# Fitting a nanobody to a helical face

How does a protein grip a surface where oily side chains lie among charged ones? It must cover the nonpolar parts without stranding polar groups away from water. That is the problem on this mostly helical site of a DUF2383 domain-containing protein from Flavobacteriales.

Target: MNNEQTISVLNDLLQITNDRIKGFEKVEGKVWEMYPDIKDEYDRMISQSKVMKNELINLITEKNGVPQDSPSIAGAIHRTWIDIKNSFTVGNLENSTLENVVFGEKAAIEAYQNALDTGELCEKSTKIVGEQLRNLKDSYRQFKKIEEYKKE

Starting nanobody: QVQLQESGGGLVQAGESLRLSCAASGGRRKPIIMGWFRQAPGKEREFVASILWSGGDTYAMDFVKGRFTISRDNSKNTLYLQMNSLKPEDTAVYYCAAQVRYGGAFSPEGYSYWGQGTQVTVSS

Folding the sequences together gives this model.
């Protein structure tokens, strides 16, 4: 089976996608008081990210790989978001959840671009990952516009 | 696998500047994010600033905005922190850190690779 490089890259993206979903799902109600007009877009991104997750799982499974969708990954993601919320108590006056989301979305975009640039994805996976990257860029542009508008 | 080495720390007087450097080497995967943290005596390690390695976008905490600038030089595989208008409360050990898998940009637990740290001491 000569799919090991593709499976490894796809699992990296699956972990990123899981991190994004859990990060989005952990945004608390206080954030919506600050940014009520982005809730619908946020919910749409969660749904789209779950579709992307399933696409990655299907690609890995078709190549006889094991999707890295374990509870230990979910536990690490949960702690990261809790730590982000708590770590801003002292110096948090100008840090916002929206800025964190925009920065994190750009990080995901760069991880996807790096995955495509390695040349380690097969043709089918390259096509699907490329479509997922376009979706990430669209979401980033929407959140970036909202962020700029809110700053005045 | 990734090795990080900080330099540029030292003793300075309030109002002066320092430039910290972090040379990155090794590793099979490129970092997604690199950042600077600091730890003052008796305090927990706190996030200072981070940069997306490929695209160069930056994020910095408000207590350092306008004074500290994070940057990188891809040709030298080196991360920098320019620290201007230093204050005694900036005294800390400064750490360079890297993620090869996204784990959150602002928490030490999201970073898998760390340098040994460089001391910055700002006297009044």
């Amino acid at each position: 089976m000569n799919n090991e490089q593709t499976i490894s890259v796809l699992n990296d993206l699956l972990q990123i996608t899981n991190d994004r979903i859990k990060g989005f799902e952990k945004v608390e109600g206080k954030v919506w008081e600050m940014y009520p007009d982005i809730k619908d877009e946020y919910d749409r991104m969660i749904s789209q990210s779950k579709v992307m997750k399933n696409e990655l799982i299907n690609l890995i499974t078709e190549k006889n790989g094991v999707p890295q969708d374990s509870p230990s990954i979910a536990g690490a993601i949960h702690r990261t978001w809790i730590d982000i919320k708590n770590s801003f108590t002292v110096g948090n006056l100008e840090n916002s959840t929206l800025e964190n989301v925009v920065f994190g979305e750009k990080a995901a975009i760069e991880a996807y671009q790096n995955a495509l640039d390695t040349g380690e994805l097969c043709e089918k996976s390259t096509k699907i990952v490329g479509e997922q990257l376009r979706n990430l860029k669209d979401s980033y542009r929407q959140f970036k516009k909202i962020e700029e508008y809110k700053k005045e | 696998q990734v090795q990080l080495q900080e330099s540029g720390g030292g003793l300075v007087q309030a109002g002066e500047s320092l430039r910290l450097s972090c040379a990155a080497s090794g590793g099979r995967r490129k970092p997604i994010i690199m950042g600077w943290f600091r730890q003052a005596p008796g305090k927990e390690r706190e996030f200072v600033a981070s940069i997306l390695w490929s695209g160069g976008d930056t994020y910095a905490m408000d207590f350092v905005k306008g004074r500290f600038t994070i940057s990188r030089d891809n040709s030298k595989n080196t991360l920098y922190l320019q620290m201007n208008s230093l204050k005694p409360e900036d005294t800390a050990v400064y750490y360079c850190a890297a993620q090869v898998r996204y784990g959150g940009a602002f928490s030490p637990e999201g970073y898998s690779y760390w340098g040994q740290g460089t001391q910055v001491t700002v006297s009044s």

All structures and binding changes here are computed, not measured. Numbering runs sequentially along each chain, without an antibody scheme. Substitutions are always in the binder, whose starting design has no reliable predicted pose.

## S107I

Is S107I a gain, a loss or a wash?

Result: A predicted gain. A pose emerges, with Ile107 in CDR3 against target Ala76. Replacing a small hydroxyl side chain with a branched hydrocarbon plausibly supplies a nonpolar foothold. This becomes the running best.

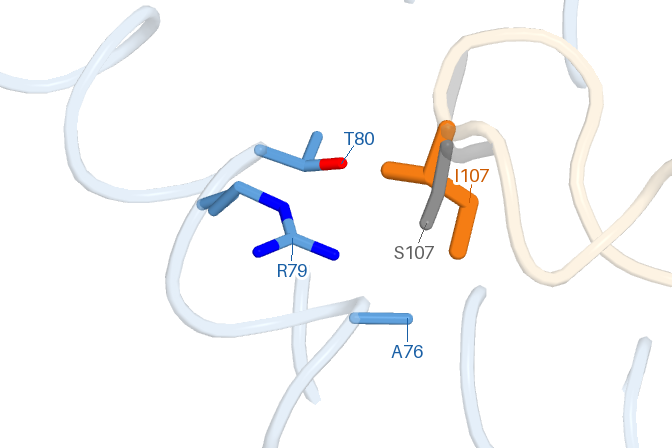
S107I near target Ala76, Arg79 and Thr80, with the old binder laid onto the new pose; old side chains are gray, new ones orange and target residues blue. Only one of the repeated predictions is pictured each time, with dashes for its possible hydrogen bonds; only those that persist from model to model count as bonds in the text.

## L52F + F106M

How does L52F + F106M compare with the running best?

Result: It is predicted to fall far short, with no dependable pose. Before, Leu52 in CDR2 lies against target Phe103, Lys106, Ala107 and Glu110, while Phe106 in CDR3 covers target Asn100 and Phe103. Either substitution could disturb this shared patch.

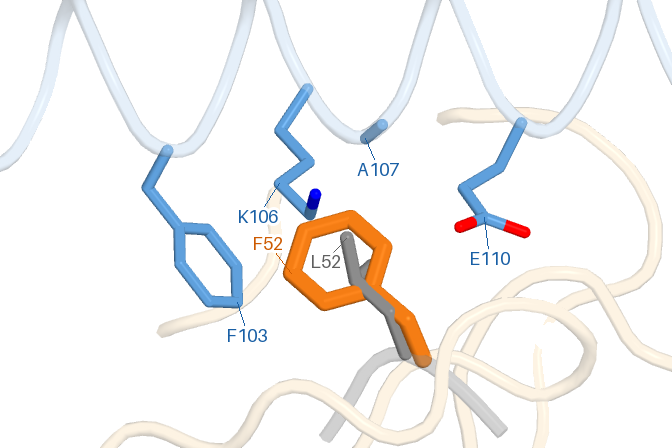
L52F beside target Phe103, Lys106, Ala107 and Glu110.

## S54K + Y59K

Does S54K + Y59K enhance affinity, reduce it or leave it alone?

Result: It enhances predicted affinity, and both CDR2 substitutions are kept. Ser54 only grazes target Glu110; Lys54 packs there, adds a backbone hydrogen bond, and reaches Asn114 and Asp117. Lys59 retains tyrosine's contact with target Phe103 while turning packing on Glu99 and Asn100 into a salt bridge and a hydrogen bond. Positive charge seems to suit these acidic neighbours, although binder Ile107 leaves Ala76.

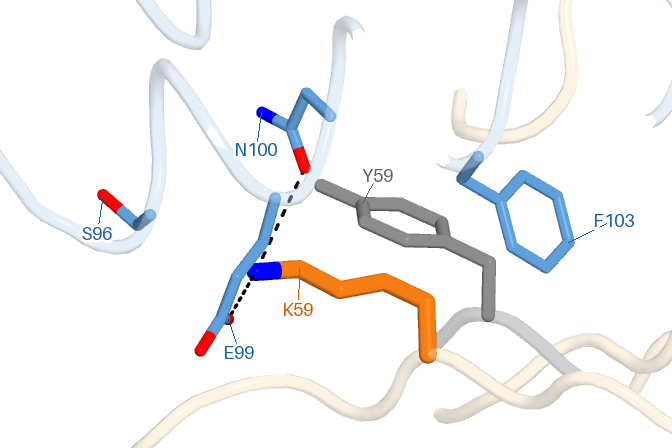
Y59K beside target Glu99, Asn100 and Phe103.

## A105I + F106L

Should we expect A105I + F106L to change binding?

Result: Yes, for the worse in the model. Ile105 touches target Phe103 just as alanine does. Leu106, however, gives up phenylalanine's contacts with target Asn100 and Phe103 and lies against Asp83 and Asn86. Losing that aromatic packing may be the cost.

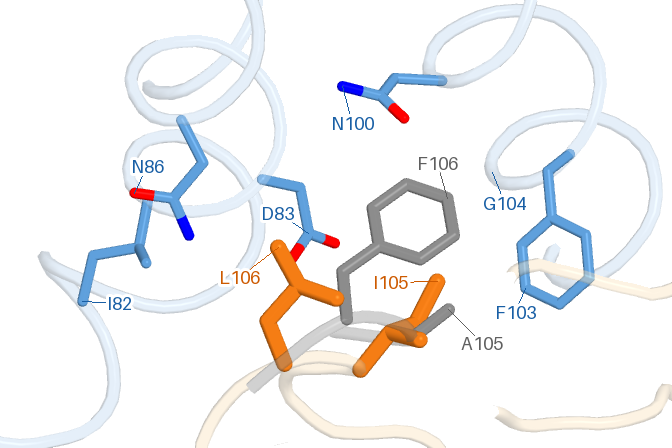
A105I + F106L near target Asp83, Asn86, Asn100 and Phe103.

## L52N + F106A

Is L52N + F106A likely to hurt the interaction?

Result: Yes, the prediction is far worse, and no convincing pose remains. Asn52 is more polar than leucine, and Ala106 lacks the ring. Both probably thin the cover over target Phe103, but their effects cannot be separated.

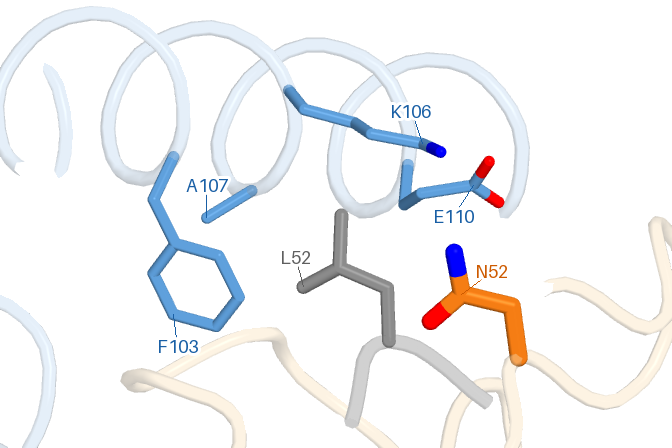
L52N beside target Phe103, Lys106, Ala107 and Glu110.

## G104D + F106Y

Gain, loss or wash for G104D + F106Y?

Result: A predicted loss. Where glycine skims target Thr80 and Asp83, Asp104 touches Gly75 and forms a salt bridge with Arg79. Tyr106 also turns to Arg79, and both it and binder Ala105 leave target Phe103. The new charge pair apparently cannot repay the lost packing.

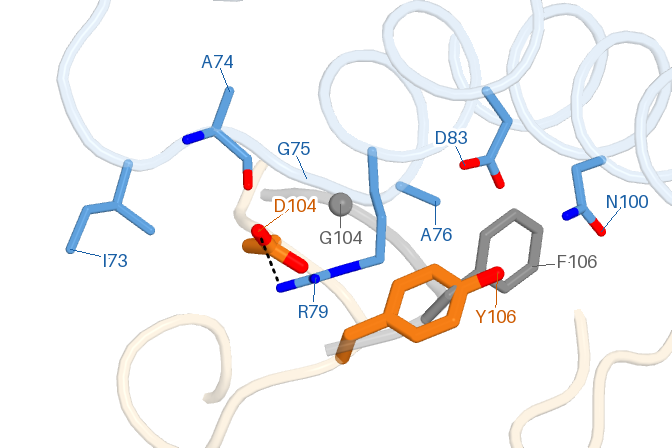
G104D + F106Y near target Gly75, Arg79, Asp83 and Asn100.

## L52F + F106M

How does L52F + F106M fare on the running best, now carrying Lys54 and Lys59?

Result: Again it is predicted to do far worse, without a settled pose. The added lysines do not compensate for replacing binder Leu52 and Phe106, both partners of target Phe103.

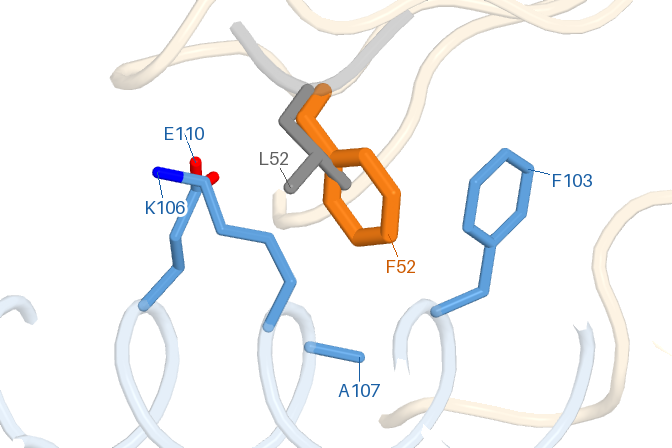
L52F among target Phe103, Lys106, Ala107 and Glu110.

## K59P + I107T

Is K59P + I107T affinity-enhancing, affinity-reducing or neutral?

Result: Strongly affinity-reducing in the model, which finds no reliable pose. Proline cannot reproduce Lys59's bonds to target Glu99 and Asn100, and it constrains the backbone. Threonine offers less hydrocarbon than Ile107, which by now rests on target Arg79. Either could be responsible.

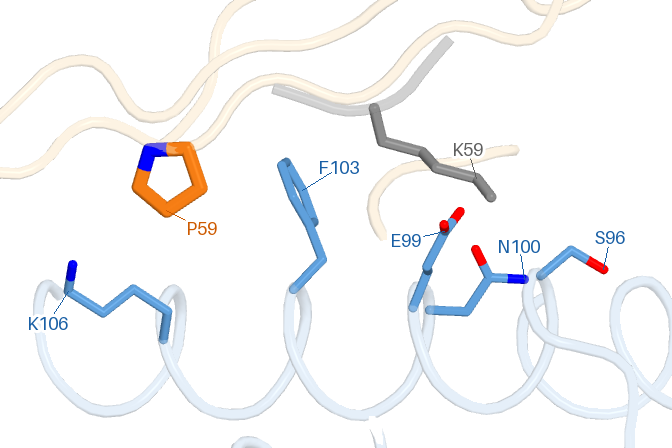
K59P near target Glu99, Asn100 and Phe103, with the variant laid onto the earlier pose.

## G55N

Will G55N leave binding intact?

Result: No, predicted binding is far worse and the pose becomes uncertain. Gly55 in CDR2 hydrogen-bonds through its backbone to target Glu110. That approach may need glycine's small size or its unusual backbone angles.

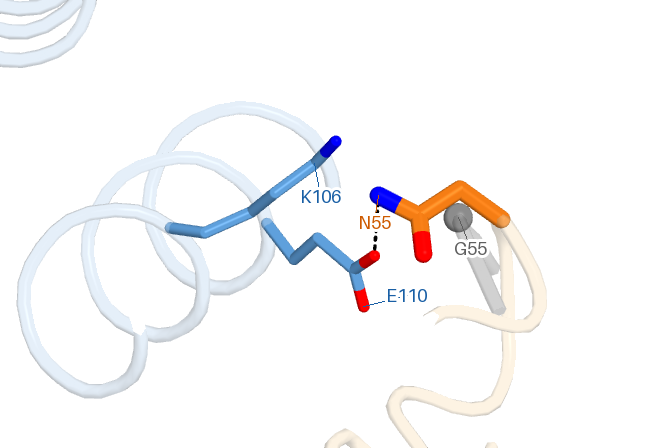
G55N beside target Lys106 and Glu110.

## R29K + I51V

Would R29K + I51V harm the interaction?

Result: No, predicted binding stays about the same, and the pair is not kept. In CDR1, Lys29 preserves arginine's salt bridge to target Asp12 but drops the one to Glu120, which may be dispensable. Ile51 has no lasting target contact, and Val51 merely brushes Phe103.

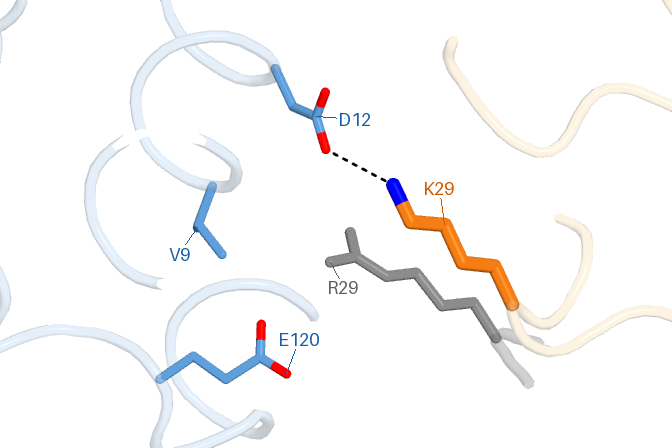
R29K near target Asp12 and Glu120.

## I32L + Q99L

Is I32L + Q99L a gain, a loss or a wash?

Result: A predicted gain, carried forward. Leu32 in CDR1 keeps isoleucine's contact with target Ala111 and adds Ile16. The pose shifts, bringing binder Ile33 onto target Phe103 and Ala107, while some polar bonds lapse. Better nonpolar fit is a reasonable explanation, but binder position 99 in CDR3 makes no steady contact either way, so its share is unexplained.

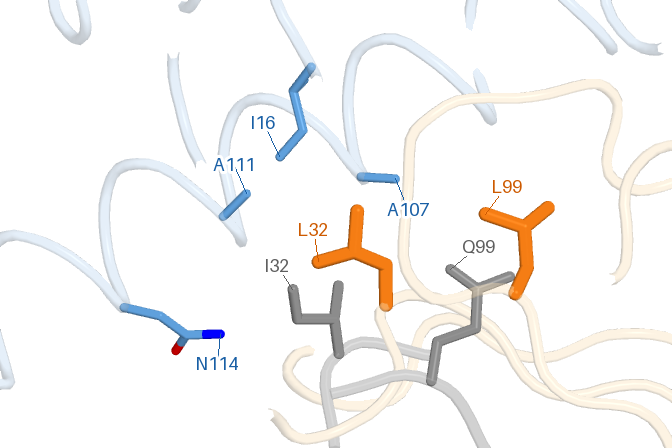
I32L + Q99L with target Ile16, Ala107, Ala111 and Asn114.

## L52H + K54S

How does L52H + K54S measure up to the running best?

Result: It is predicted to outperform it, and takes its place. His52 retains leucine's packing and adds a hydrogen bond to the backbone of target Phe103. The restored Ser54 keeps a hydrogen bond to Asn114 but loses lysine's other contacts, including the Asp117 salt bridge. Binder Ala105 gains a backbone bond to target Asn100. Histidine may combine fit and polarity in a way that phenylalanine and asparagine do not, though none is tested alone.

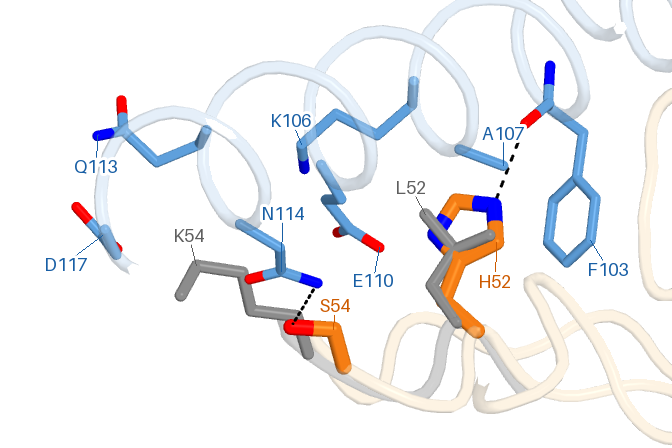
L52H + K54S near target Phe103, Glu110, Asn114 and Asp117.

## E109W

Does E109W raise affinity, lower it or do neither?

Result: It sharply lowers predicted affinity, leaving no trustworthy pose. Glu109 in CDR3 only just reaches target Ala76 and Ile77, so its contacts explain little. A bulky ring may crowd this edge or disturb the loop.

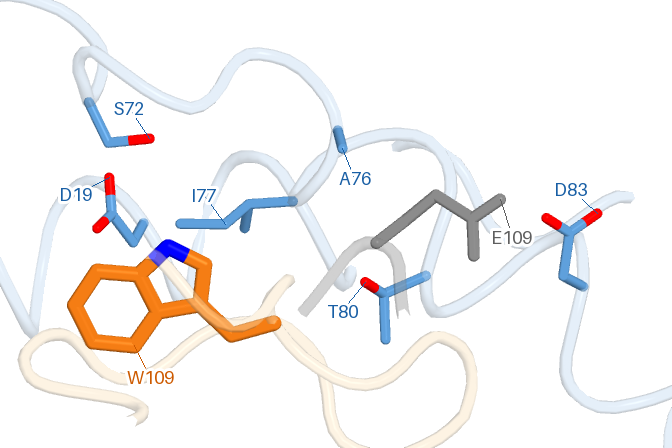
E109W near target Ala76, Ile77 and Thr80, with the variant laid onto the earlier pose.

## R101M + G104S

Should R101M + G104S preserve binding or change it?

Result: The model expects a change for the worse. Arg101 in CDR3 packs against target Gln15 and Ser72 and pairs with Asp19; neutral methionine only grazes Asp19 and Ile77. Ser104 adds a hydrogen bond to target Asn100, but binder Leu32 loses Ile16. The missing charge is a likely contributor.

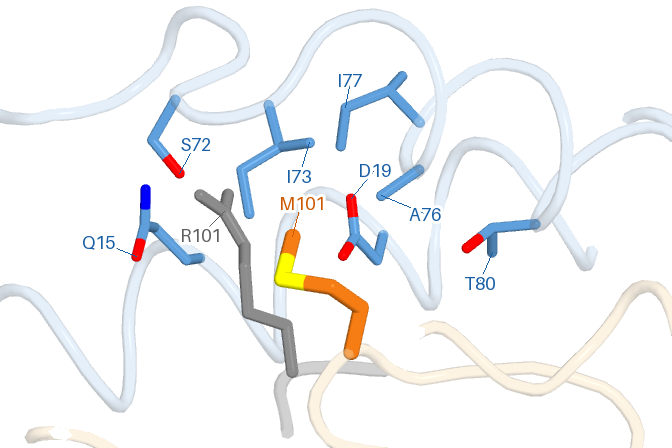
R101M near target Gln15, Asp19, Ser72 and Ile77.

## L32F

Is L32F likely to hurt?

Result: Yes, badly, by prediction. Phe32 still touches target Ile16 and Ala111 but loses Ala107. Binder Arg28 also loses its hydrogen bond to target Ser8, and binder Arg101 leaves Ser72. The rigid ring probably fits poorly and displaces its neighbours.

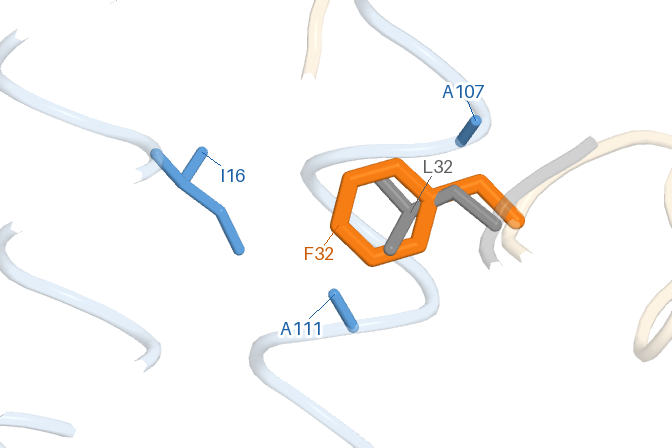
L32F beside target Ile16, Ala107 and Ala111.

## S112V

Gain, loss or wash for S112V?

Result: A predicted wash, so the running best stands. Ser112 in CDR3 has no lasting contact, and valine only skims target Ala74. Extra hydrocarbon seems to buy little at this fringe.

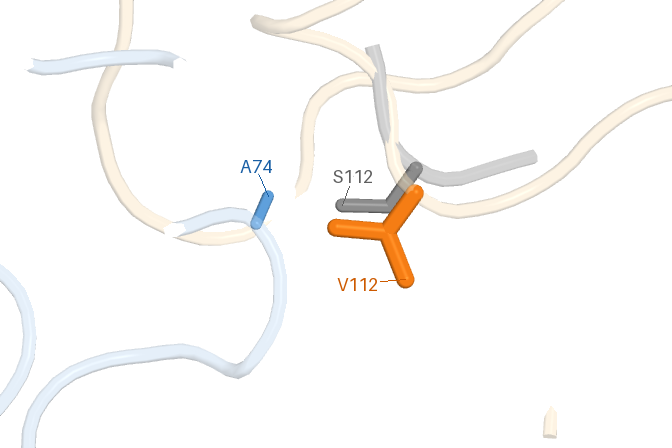
S112V near target Ala74.

## A105V + E109Y

How does A105V + E109Y compare with the running best?

Result: It is predicted to be far worse, with no credible pose. Valine's branch may crowd the spot where Ala105 bonds to target Asn100 and touches Phe103. Tyr109 echoes the earlier aromatic substitution near target Ala76 and Ile77, so it could suffice to explain the loss.

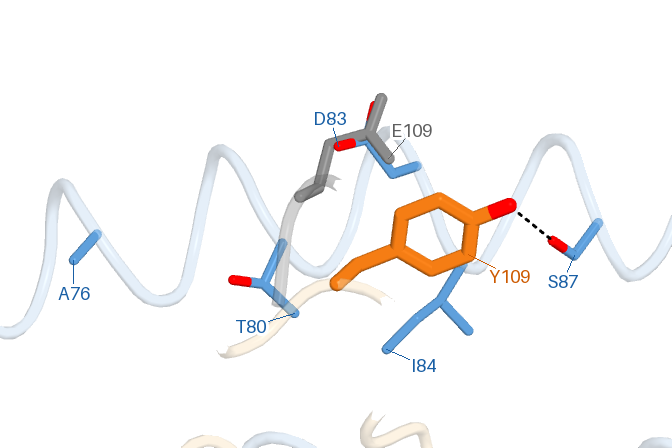
A105V + E109Y, showing position 109 near target Ala76, Thr80 and Asp83.

## What this target wants

The best design comes from the L52H + K54S step and differs from the start by I32L + L52H + Y59K + Q99L + S107I. Its predicted binding is far better than the start's, with moderate confidence in the interface.

Final nanobody: QVQLQESGGGLVQAGESLRLSCAASGGRRKPLIMGWFRQAPGKEREFVASIHWSGGDTKAMDFVKGRFTISRDNSKNTLYLQMNSLKPEDTAVYYCAALVRYGGAFIPEGYSYWGQGTQVTVSS

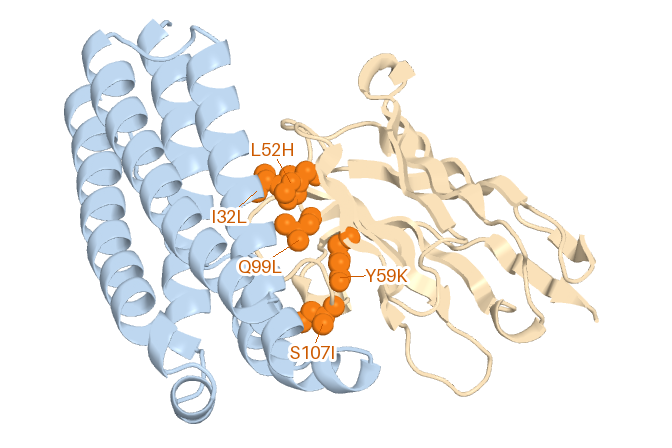
The final complex, with the target pale blue, the binder pale orange and side chains that differ from the start as orange spheres.

The predictions favor close packing around target Phe103 and Ala107, supplied by binder Ile33, His52, Ala105 and Phe106, with histidine also bonding to the target backbone. They favor aliphatic side chains on either flank: binder Leu32 against target Ile16 and Ala111, and binder Ile107, which ends against Thr80. Binder Tyr102 adds packing on target Asp19, Arg20, Gly104 and Ala108 and a hydrogen bond to Glu105.

Around this core, the model favors complementary charges: binder Arg28 and Arg29 facing target Asp12, Arg101 facing Asp19, Lys59 facing Glu99, and Asp57 facing Lys106. Binder position 55 is best left as glycine, and serine suffices at 54.

The predictions argue against aromatic bulk at binder positions 32 and 109. Enlarging Ala105 or replacing Phe106 also accompanies a loss every time, though always alongside another substitution. Above all, they disfavor trading the packing on target Phe103 for a new polar contact elsewhere.